Side-chain preferences of a nanobody against a bacterial DUF5615 protein

The site on this bacterial DUF5615 domain-containing protein is a helical surface flanked by loops, where nonpolar side chains lie among polar and charged ones. A binder has to cover the nonpolar parts while giving nearby polar groups either a partner or access to water.

Target sequence: MKFLLDVCAASRSLHALLVNLGHDVVSARDGFSRATDEALLAMAAQEQRVLITEDKDFGELIFVRRLPHPCVVRFVGMRIAEKVGAMRDLIAHHADAMHDSTIIVVTRERVRLRSGRGNHQGDEESTGDPRHG

Starting nanobody (VHH) sequence: QVQLVESGGGVVQPGRSLRLSCAASGFTVSSAFMGWYRQAPGKQRELVAYIVPNVVGARYADSVKGRFTISRDNSKNTMYLQMNSLKPEDTAVYYCARNPPYKDEYDYWGQGTQVTVSS

Predicted complex (target, then binder):
Amino acid sequence: MKFLLDVCAASRSLHALLVNLGHDVVSARDGFSRATDEALLAMAAQEQRVLITEDKDFGELIFVRRLPHPCVVRFVGMRIAEKVGAMRDLIAHHADAMHDSTIIVVTRERVRLRSGRGNHQGDEESTGDPRHG
Amino acid sequence: QVQLVESGGGVVQPGRSLRLSCAASGFTVSSAFMGWYRQAPGKQRELVAYIVPNVVGARYADSVKGRFTISRDNSKNTMYLQMNSLKPEDTAVYYCARNPPYKDEYDYWGQGTQVTVSS
Repeated sequence: MKFLLDVCAASRSLHALLVNLGHDVVSARDGFSRATDEALLAMAAQEQRVLITEDKDFGELIFVRRLPHPCVVRFVGMRIAEKVGAMRDLIAHHADAMHDSTIIVVTRERVRLRSGRGNHQGDEESTGDPRHG
Repeated sequence: QVQLVESGGGVVQPGRSLRLSCAASGFTVSSAFMGWYRQAPGKQRELVAYIVPNVVGARYADSVKGRFTISRDNSKNTMYLQMNSLKPEDTAVYYCARNPPYKDEYDYWGQGTQVTVSS
């Protein structure tokens, strides 16, 4: 798969996980650290990359402004090691959703999947402890 | 009023080069998300290359990496696409565009310029 890591999500450990799994990874730290959230979303959409972020502001771009988007994964309230474990679990168990325009919100307690298209699909909630690592 | 005018297309032999121009008016090219797209007959429009606002550097489709170079000249408010080592597969109508992925009210596209690569 192809990924774009937002600056705040671009930890060395998360980047290394994705590269070691054989994925094509672009980090916003590599020349795009001053790009706006709108520009990063557009980059991800153009190149069909899963956008990895911690920033809630992508929700406004997607649900209010209805901008085109790929899959977006947002980590909430998680430490680096927890995000690495959660990302491994997402790739193992939710890869099909990551090929669609799905919004995946990950906390320490659960994984929530929702369509970016509003009323087309209801939210899918799974009891997901992203595995202690 | 926003306008984009492409030029520089033509018929060339494989292995040759062309340079496309996109002259912009009504906005500043350096402050906009700008790109080149192409559409071959019977195919969907595809991204070729783009420049992110106020950032140095560009992104390219895998099919054109190392052969095409996007650039801009801020003094002329113009974006360019230098196309080297052209292949028959590059035959398409080429469009320049402003903010194409996220504009739902205004898609600012030029009328396109034909590039034909054939012997």

None of these binders has been made or tested, so all structures and binding effects are computed predictions. Residues are numbered sequentially along each chain, without an antibody numbering scheme.

With F to L at position 33 in CDR1 and V to G at position 55 in CDR2, the binder is predicted to bind less tightly than the starting design. Originally, F33 rests against target A42, M43 and Q46, and V55 grazes target F32. The variant cannot be placed reliably. Both edits remove nonpolar surface, a plausible cost, but their effects cannot be separated here.

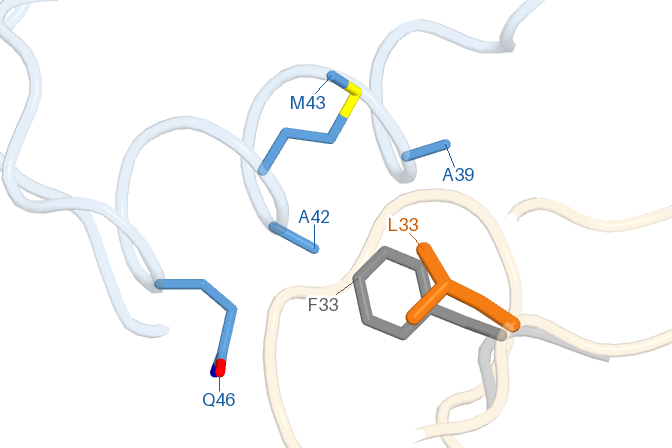
F to L at position 33, overlaid on the earlier pose, with the old side chain gray, the new one orange and target A39, A42, M43 and Q46 blue. Each close-up shows one of several predicted models, with close polar atoms joined by dashes; only those that persist from model to model count as bonds in the text.

The variant with N to K at position 99 in CDR3 is expected to bind more tightly than the starting design. N99 has no stable contact, whereas the longer lysine reaches target Q46 with a hydrogen bond. Binder Y106 also gains a bond to Q46, and binder D104 settles against target P68, suggesting that the whole loop sits better. K99 is carried forward.

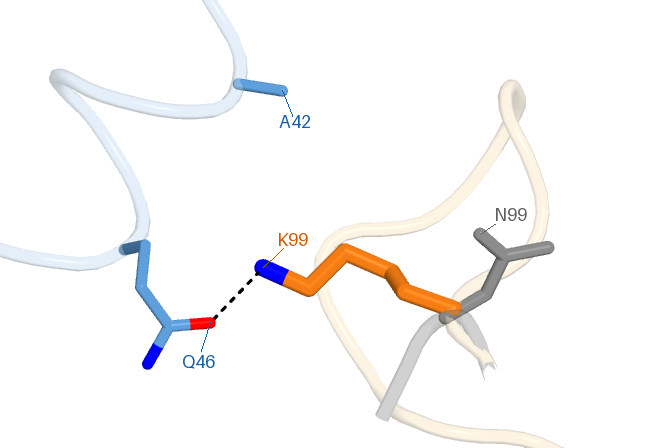
N to K at position 99, overlaid on the new pose, with target A42 and Q46.

Against the best design so far, Y to K at position 106 in CDR3 is computed to be strongly negative for binding. The edit removes a tyrosine that hydrogen-bonds to target Q46, and no dependable pose results. Lysine can donate hydrogen bonds too, but probably cannot present its donor as a rigid ring does.

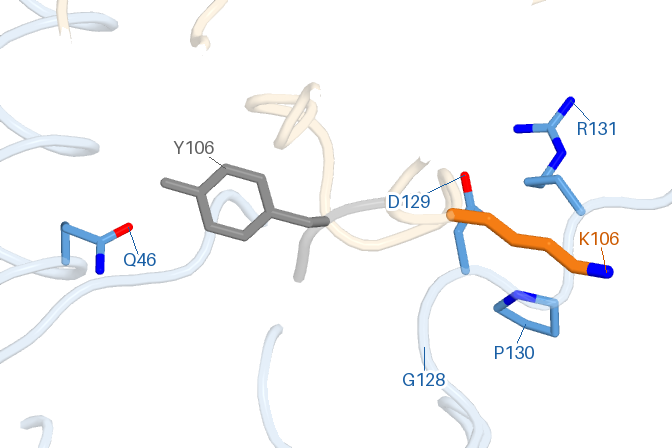
Y to K at position 106, overlaid on the earlier pose, with target Q46 and G128 to R131.

For E to D at position 105 in CDR3, the predicted binding outlook is neutral. Neither acid holds a contact with the target, which may be why length matters little. Binder F33 picks up packing against target M43 without evident benefit, and E105 stays.

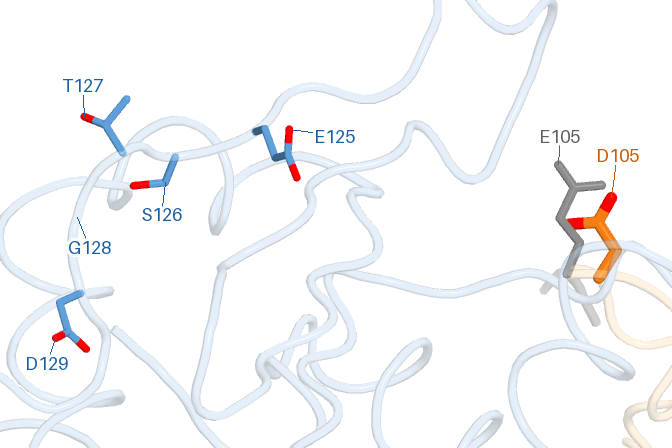
E to D at position 105, with target E125 to D129.

Editing R to T at position 59 in CDR2 and Y to Q at position 106 yields a far looser predicted binder. R59 lies against target V26, F32 and M43 and forms a salt bridge with E47, while binder Y106 bonds to target Q46. The variant's placement is uncertain. Threonine lacks arginine's reach and charge, glutamine lacks the ring, and either loss could matter.

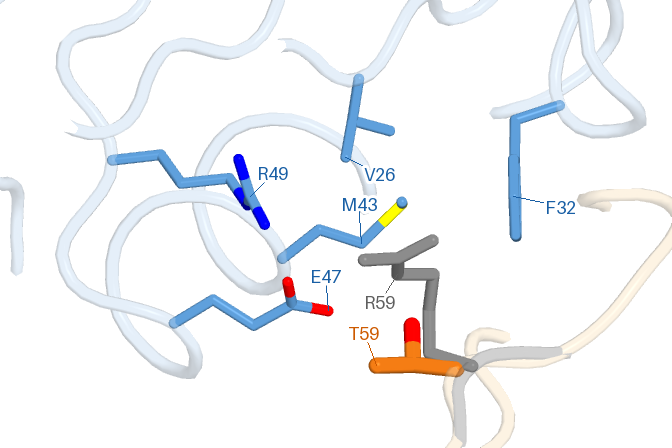
R to T at position 59, overlaid on the earlier pose, with target V26, F32, M43, E47 and R49.

With V to H at position 56 in CDR2 and E to N at position 105, the modelled binder appears to bind about as tightly as the best design so far. V56 only brushes target G31, and H56, E105 and N105 make no lasting contact. Little changes at the interface, and neither edit is kept.

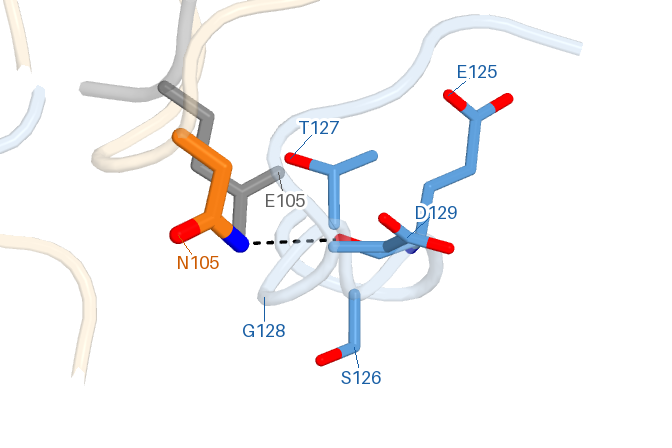
E to N at position 105, with target E125 to D129.

The variant with V to D at position 56 is expected to bind more tightly than the best design so far. Valine's faint touch on target G31 gives way to an aspartate with no regular partner, so these contacts do not explain the gain. A charged group may simply suit a position left largely to water. D56 is carried forward with K99.

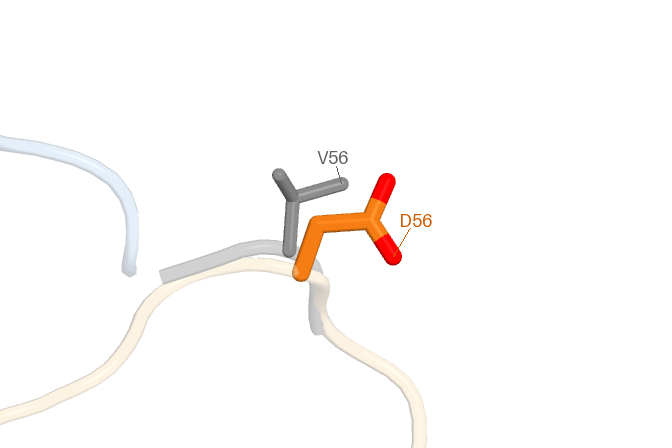
V to D at position 56, with no target residue close enough to draw.

Against the best design so far, V to L at position 55 is computed to be negative for binding. V55 now sits against target R34 and A35. Leucine meets target F32 and A35 instead, and the backbone hydrogen bond between binder G57 and target G31 disappears. The longer side chain seems to nudge CDR2 out of position.

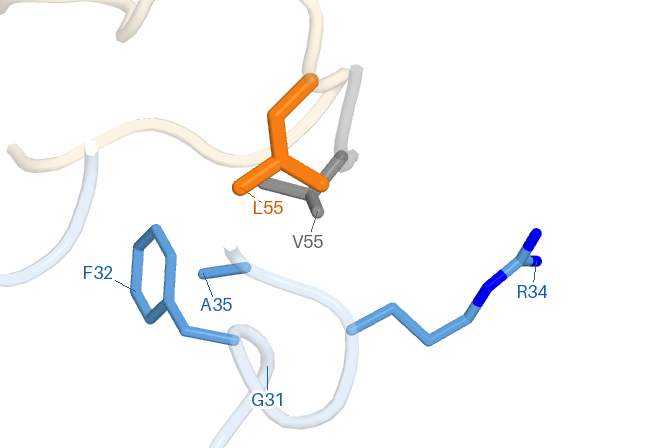
V to L at position 55, with target G31, F32, R34 and A35.

For F to T at position 33, the predicted binding outlook is strongly negative. The phenyl ring covers target A42 and Q46, whereas the small, polar threonine scarcely reaches A42. CDR2 suffers too, as binder V52, V55 and G57 lose their contacts with target F32, R34 and G31, respectively. The ring probably supports the neighbouring loop's fit as well as covering the helix.

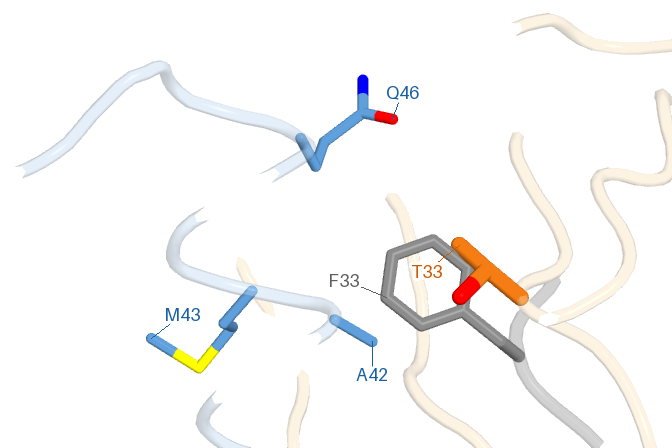
F to T at position 33, with target A42, M43 and Q46.

Editing Y to H at position 106 yields a looser predicted binder. Histidine does not keep tyrosine's bond to target Q46. Binder K99 also loses Q46, D104 leaves target P68, and G57 loses target G31, although framework Y37 gains packing on Q46. An aromatic ring alone seems insufficient, and the reach of tyrosine's hydroxyl likely matters.

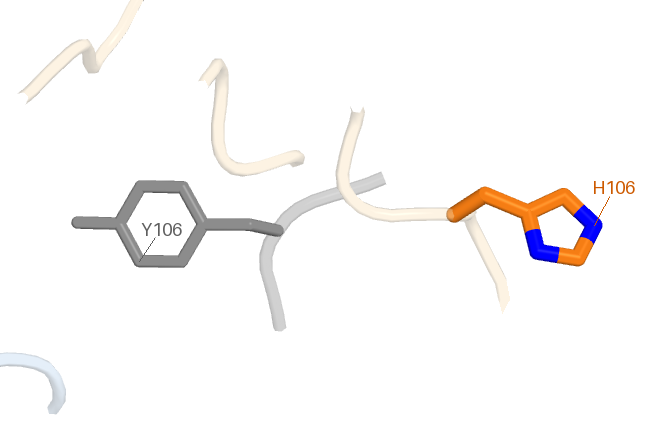
Y to H at position 106, overlaid on the new pose, with no target residue close enough to draw.

With D to G at position 104 in CDR3, the binder is predicted to bind about as tightly as the best design so far. D104 leans on target P68, while glycine only skims L67 and P68. The carboxylate therefore appears to add little beside these nonpolar residues. The edit is not kept.

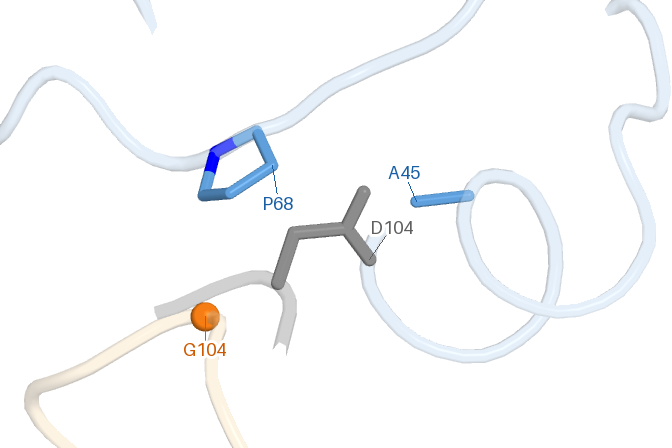
D to G at position 104, with target A45 and P68.

The variant with Y to W at position 102 in CDR3 is expected to bind far less tightly than the best design so far. Y102 hydrogen-bonds to target R65 and lies against R65 and L67. Tryptophan makes only glancing contact with target L67 and P68, and binder G57 loses its backbone bond to target G31. The larger ring has no hydroxyl and presumably fits this space poorly.

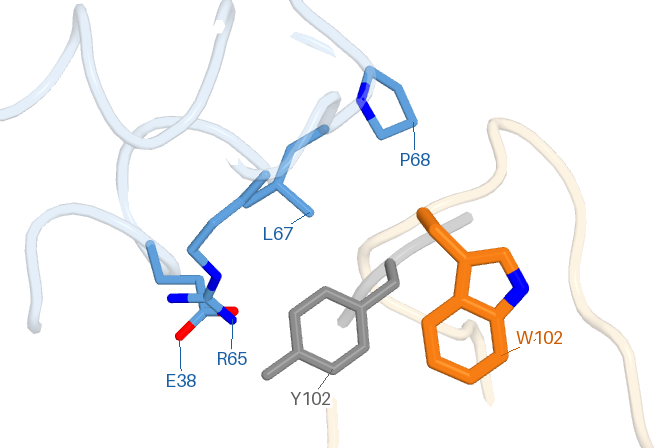
Y to W at position 102, with target E38, R65, L67 and P68.

Against the best design so far, A to L at position 58 in CDR2 with K to F at position 99 is computed to be strongly negative for binding. A58 hardly meets target F32, while K99 donates a hydrogen bond to target Q46. No trustworthy pose emerges for the variant. Phenylalanine cannot supply that bond, though added bulk at position 58 may also contribute.

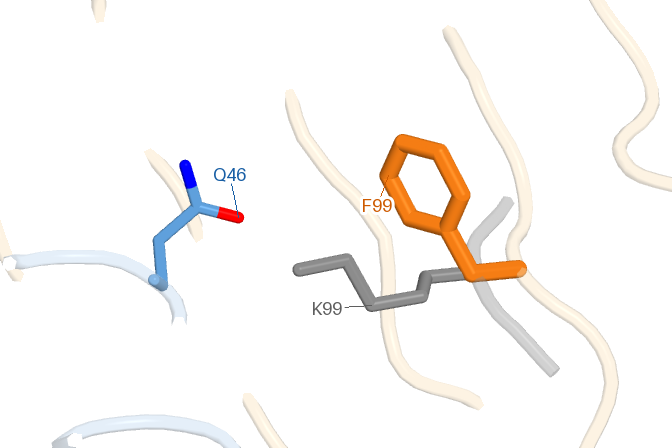
K to F at position 99, overlaid on the earlier pose, with target Q46.

For R to Y at position 59, the predicted binding outlook is strongly negative. Arginine pairs its charge with target E47 and lays its long side chain across V26, F32 and M43, despite the like charge of target R49 nearby. The tyrosine variant has no well-defined pose. Like threonine, tyrosine cannot form the salt bridge, which suggests that the charge is important.

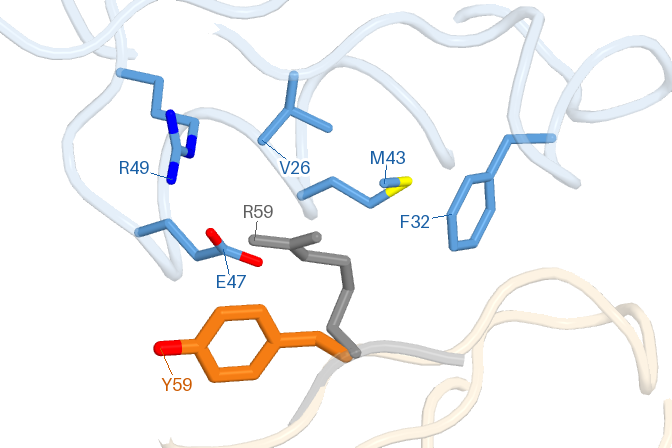
R to Y at position 59, overlaid on the earlier pose, with target V26, F32, M43, E47 and R49.

Editing P to E at position 53 in CDR2 and Y to R at position 106 yields a far looser predicted binder. Position 53 trades a light touch on target A39 for a hydrogen bond to target T36. However, R106 lacks tyrosine's bond to target Q46, and binder K99 and D104 lose Q46 and P68, respectively. This resembles the histidine variant at position 106, though losing proline's rigidity could also hurt.

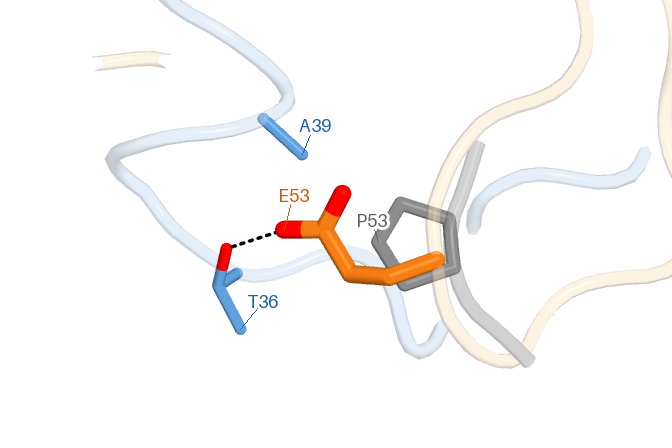
P to E at position 53, overlaid on the new pose, with target T36 and A39.

With F to I at position 33 and K to R at position 103 in CDR3, the modelled binder appears to bind far less tightly. F33 covers target A42 and Q46, whereas K103 only just reaches target P68. The variant's contacts are too uncertain to read. Loss of the flat ring is the likelier cause, given the threonine result at position 33, but this design does not isolate it.

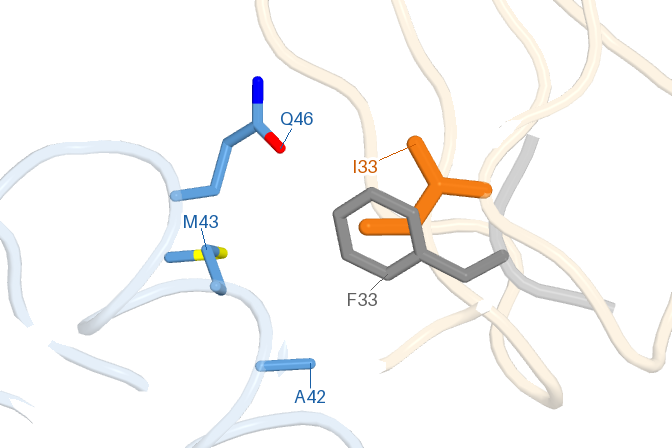
F to I at position 33, with target A42, M43 and Q46.

The variant with V to G at position 55 is expected to bind far less tightly than the best design so far. Glycine has no side chain to replace valine against target R34 and A35, it makes a backbone more flexible, and the binder cannot be placed with confidence. Together with the leucine result, this suggests a spot sized for valine.

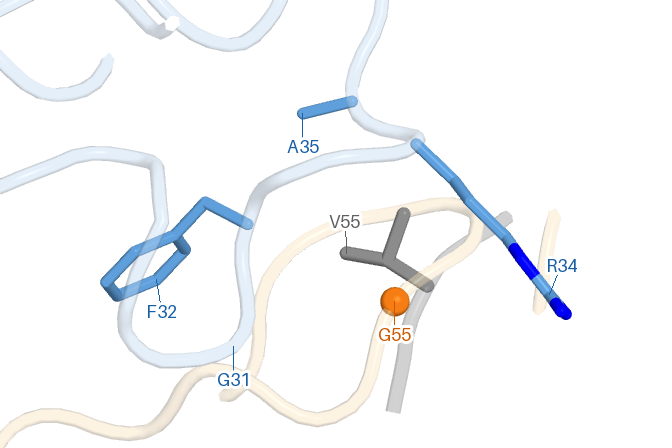
V to G at position 55, with target G31, F32, R34 and A35.

Against the best design so far, P to L at position 101 with D to V at position 104, both in CDR3, is computed to be positive for binding. P101 merely grazes target L67, whereas leucine lies against E38 and A39 on the target helix. Valine keeps position 104 on target P68 with a nonpolar side chain. Added packing and a better match to that proline may both help, and neither edit can take sole credit. Both are kept.

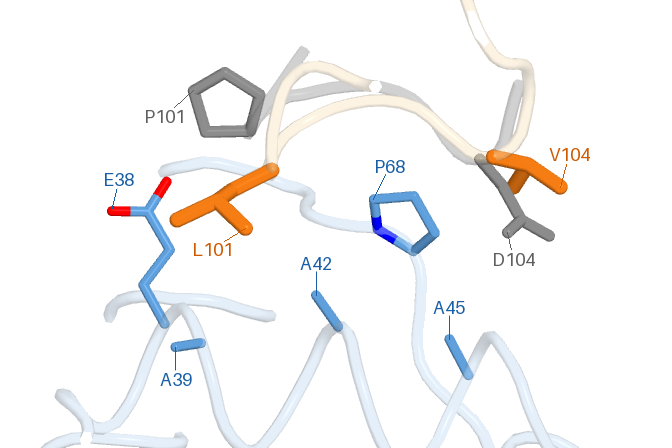
D to V at position 104 and P to L at position 101, with target E38, A39, A42, A45 and P68.

The best design overall carries D56, K99, L101 and V104, and is predicted to bind far better than the start, with a confidently modelled interface.

Its sequence: QVQLVESGGGVVQPGRSLRLSCAASGFTVSSAFMGWYRQAPGKQRELVAYIVPNVDGARYADSVKGRFTISRDNSKNTMYLQMNSLKPEDTAVYYCARKPLYKVEYDYWGQGTQVTVSS

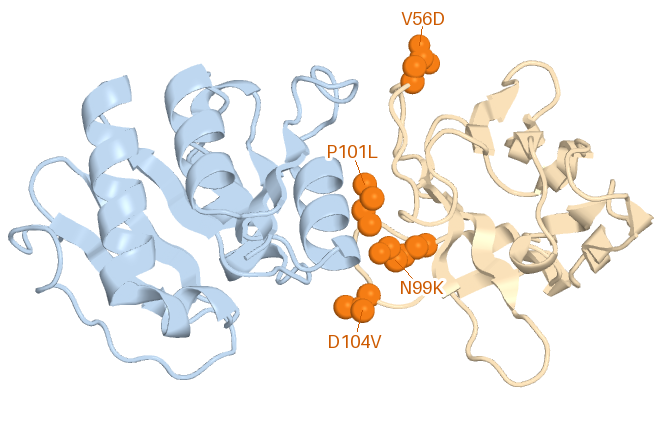
The whole final complex, with the target pale blue, the binder pale orange and side chains that differ from the start as orange spheres.

The predictions favor a binder that covers the target helix and meets its polar groups. Binder F33 supplies a flat ring over target A42, M43 and Q46, while binder Y37, K99 and Y106 all hydrogen-bond to Q46. Target E47 takes a hydrogen bond from binder Y50 and a salt bridge from the long, positive R59. Compact valines at binder positions 52 and 55 fit around target F32 and its neighbours, alongside the backbone bond from binder G57 to target G31.

Elsewhere on the binder, the predictions favor nonpolar L101 and V104 as a pair and, for unclear reasons, aspartate at position 56, while position 105 tolerates the polar replacements tried. Tyrosine is preferred to tryptophan at position 102, although it is not among the final design's main contacts. The edits to avoid are those that remove the ring at position 33, shrink or enlarge V55, take the charge from R59, or break the bonds from K99 and Y106 to target Q46.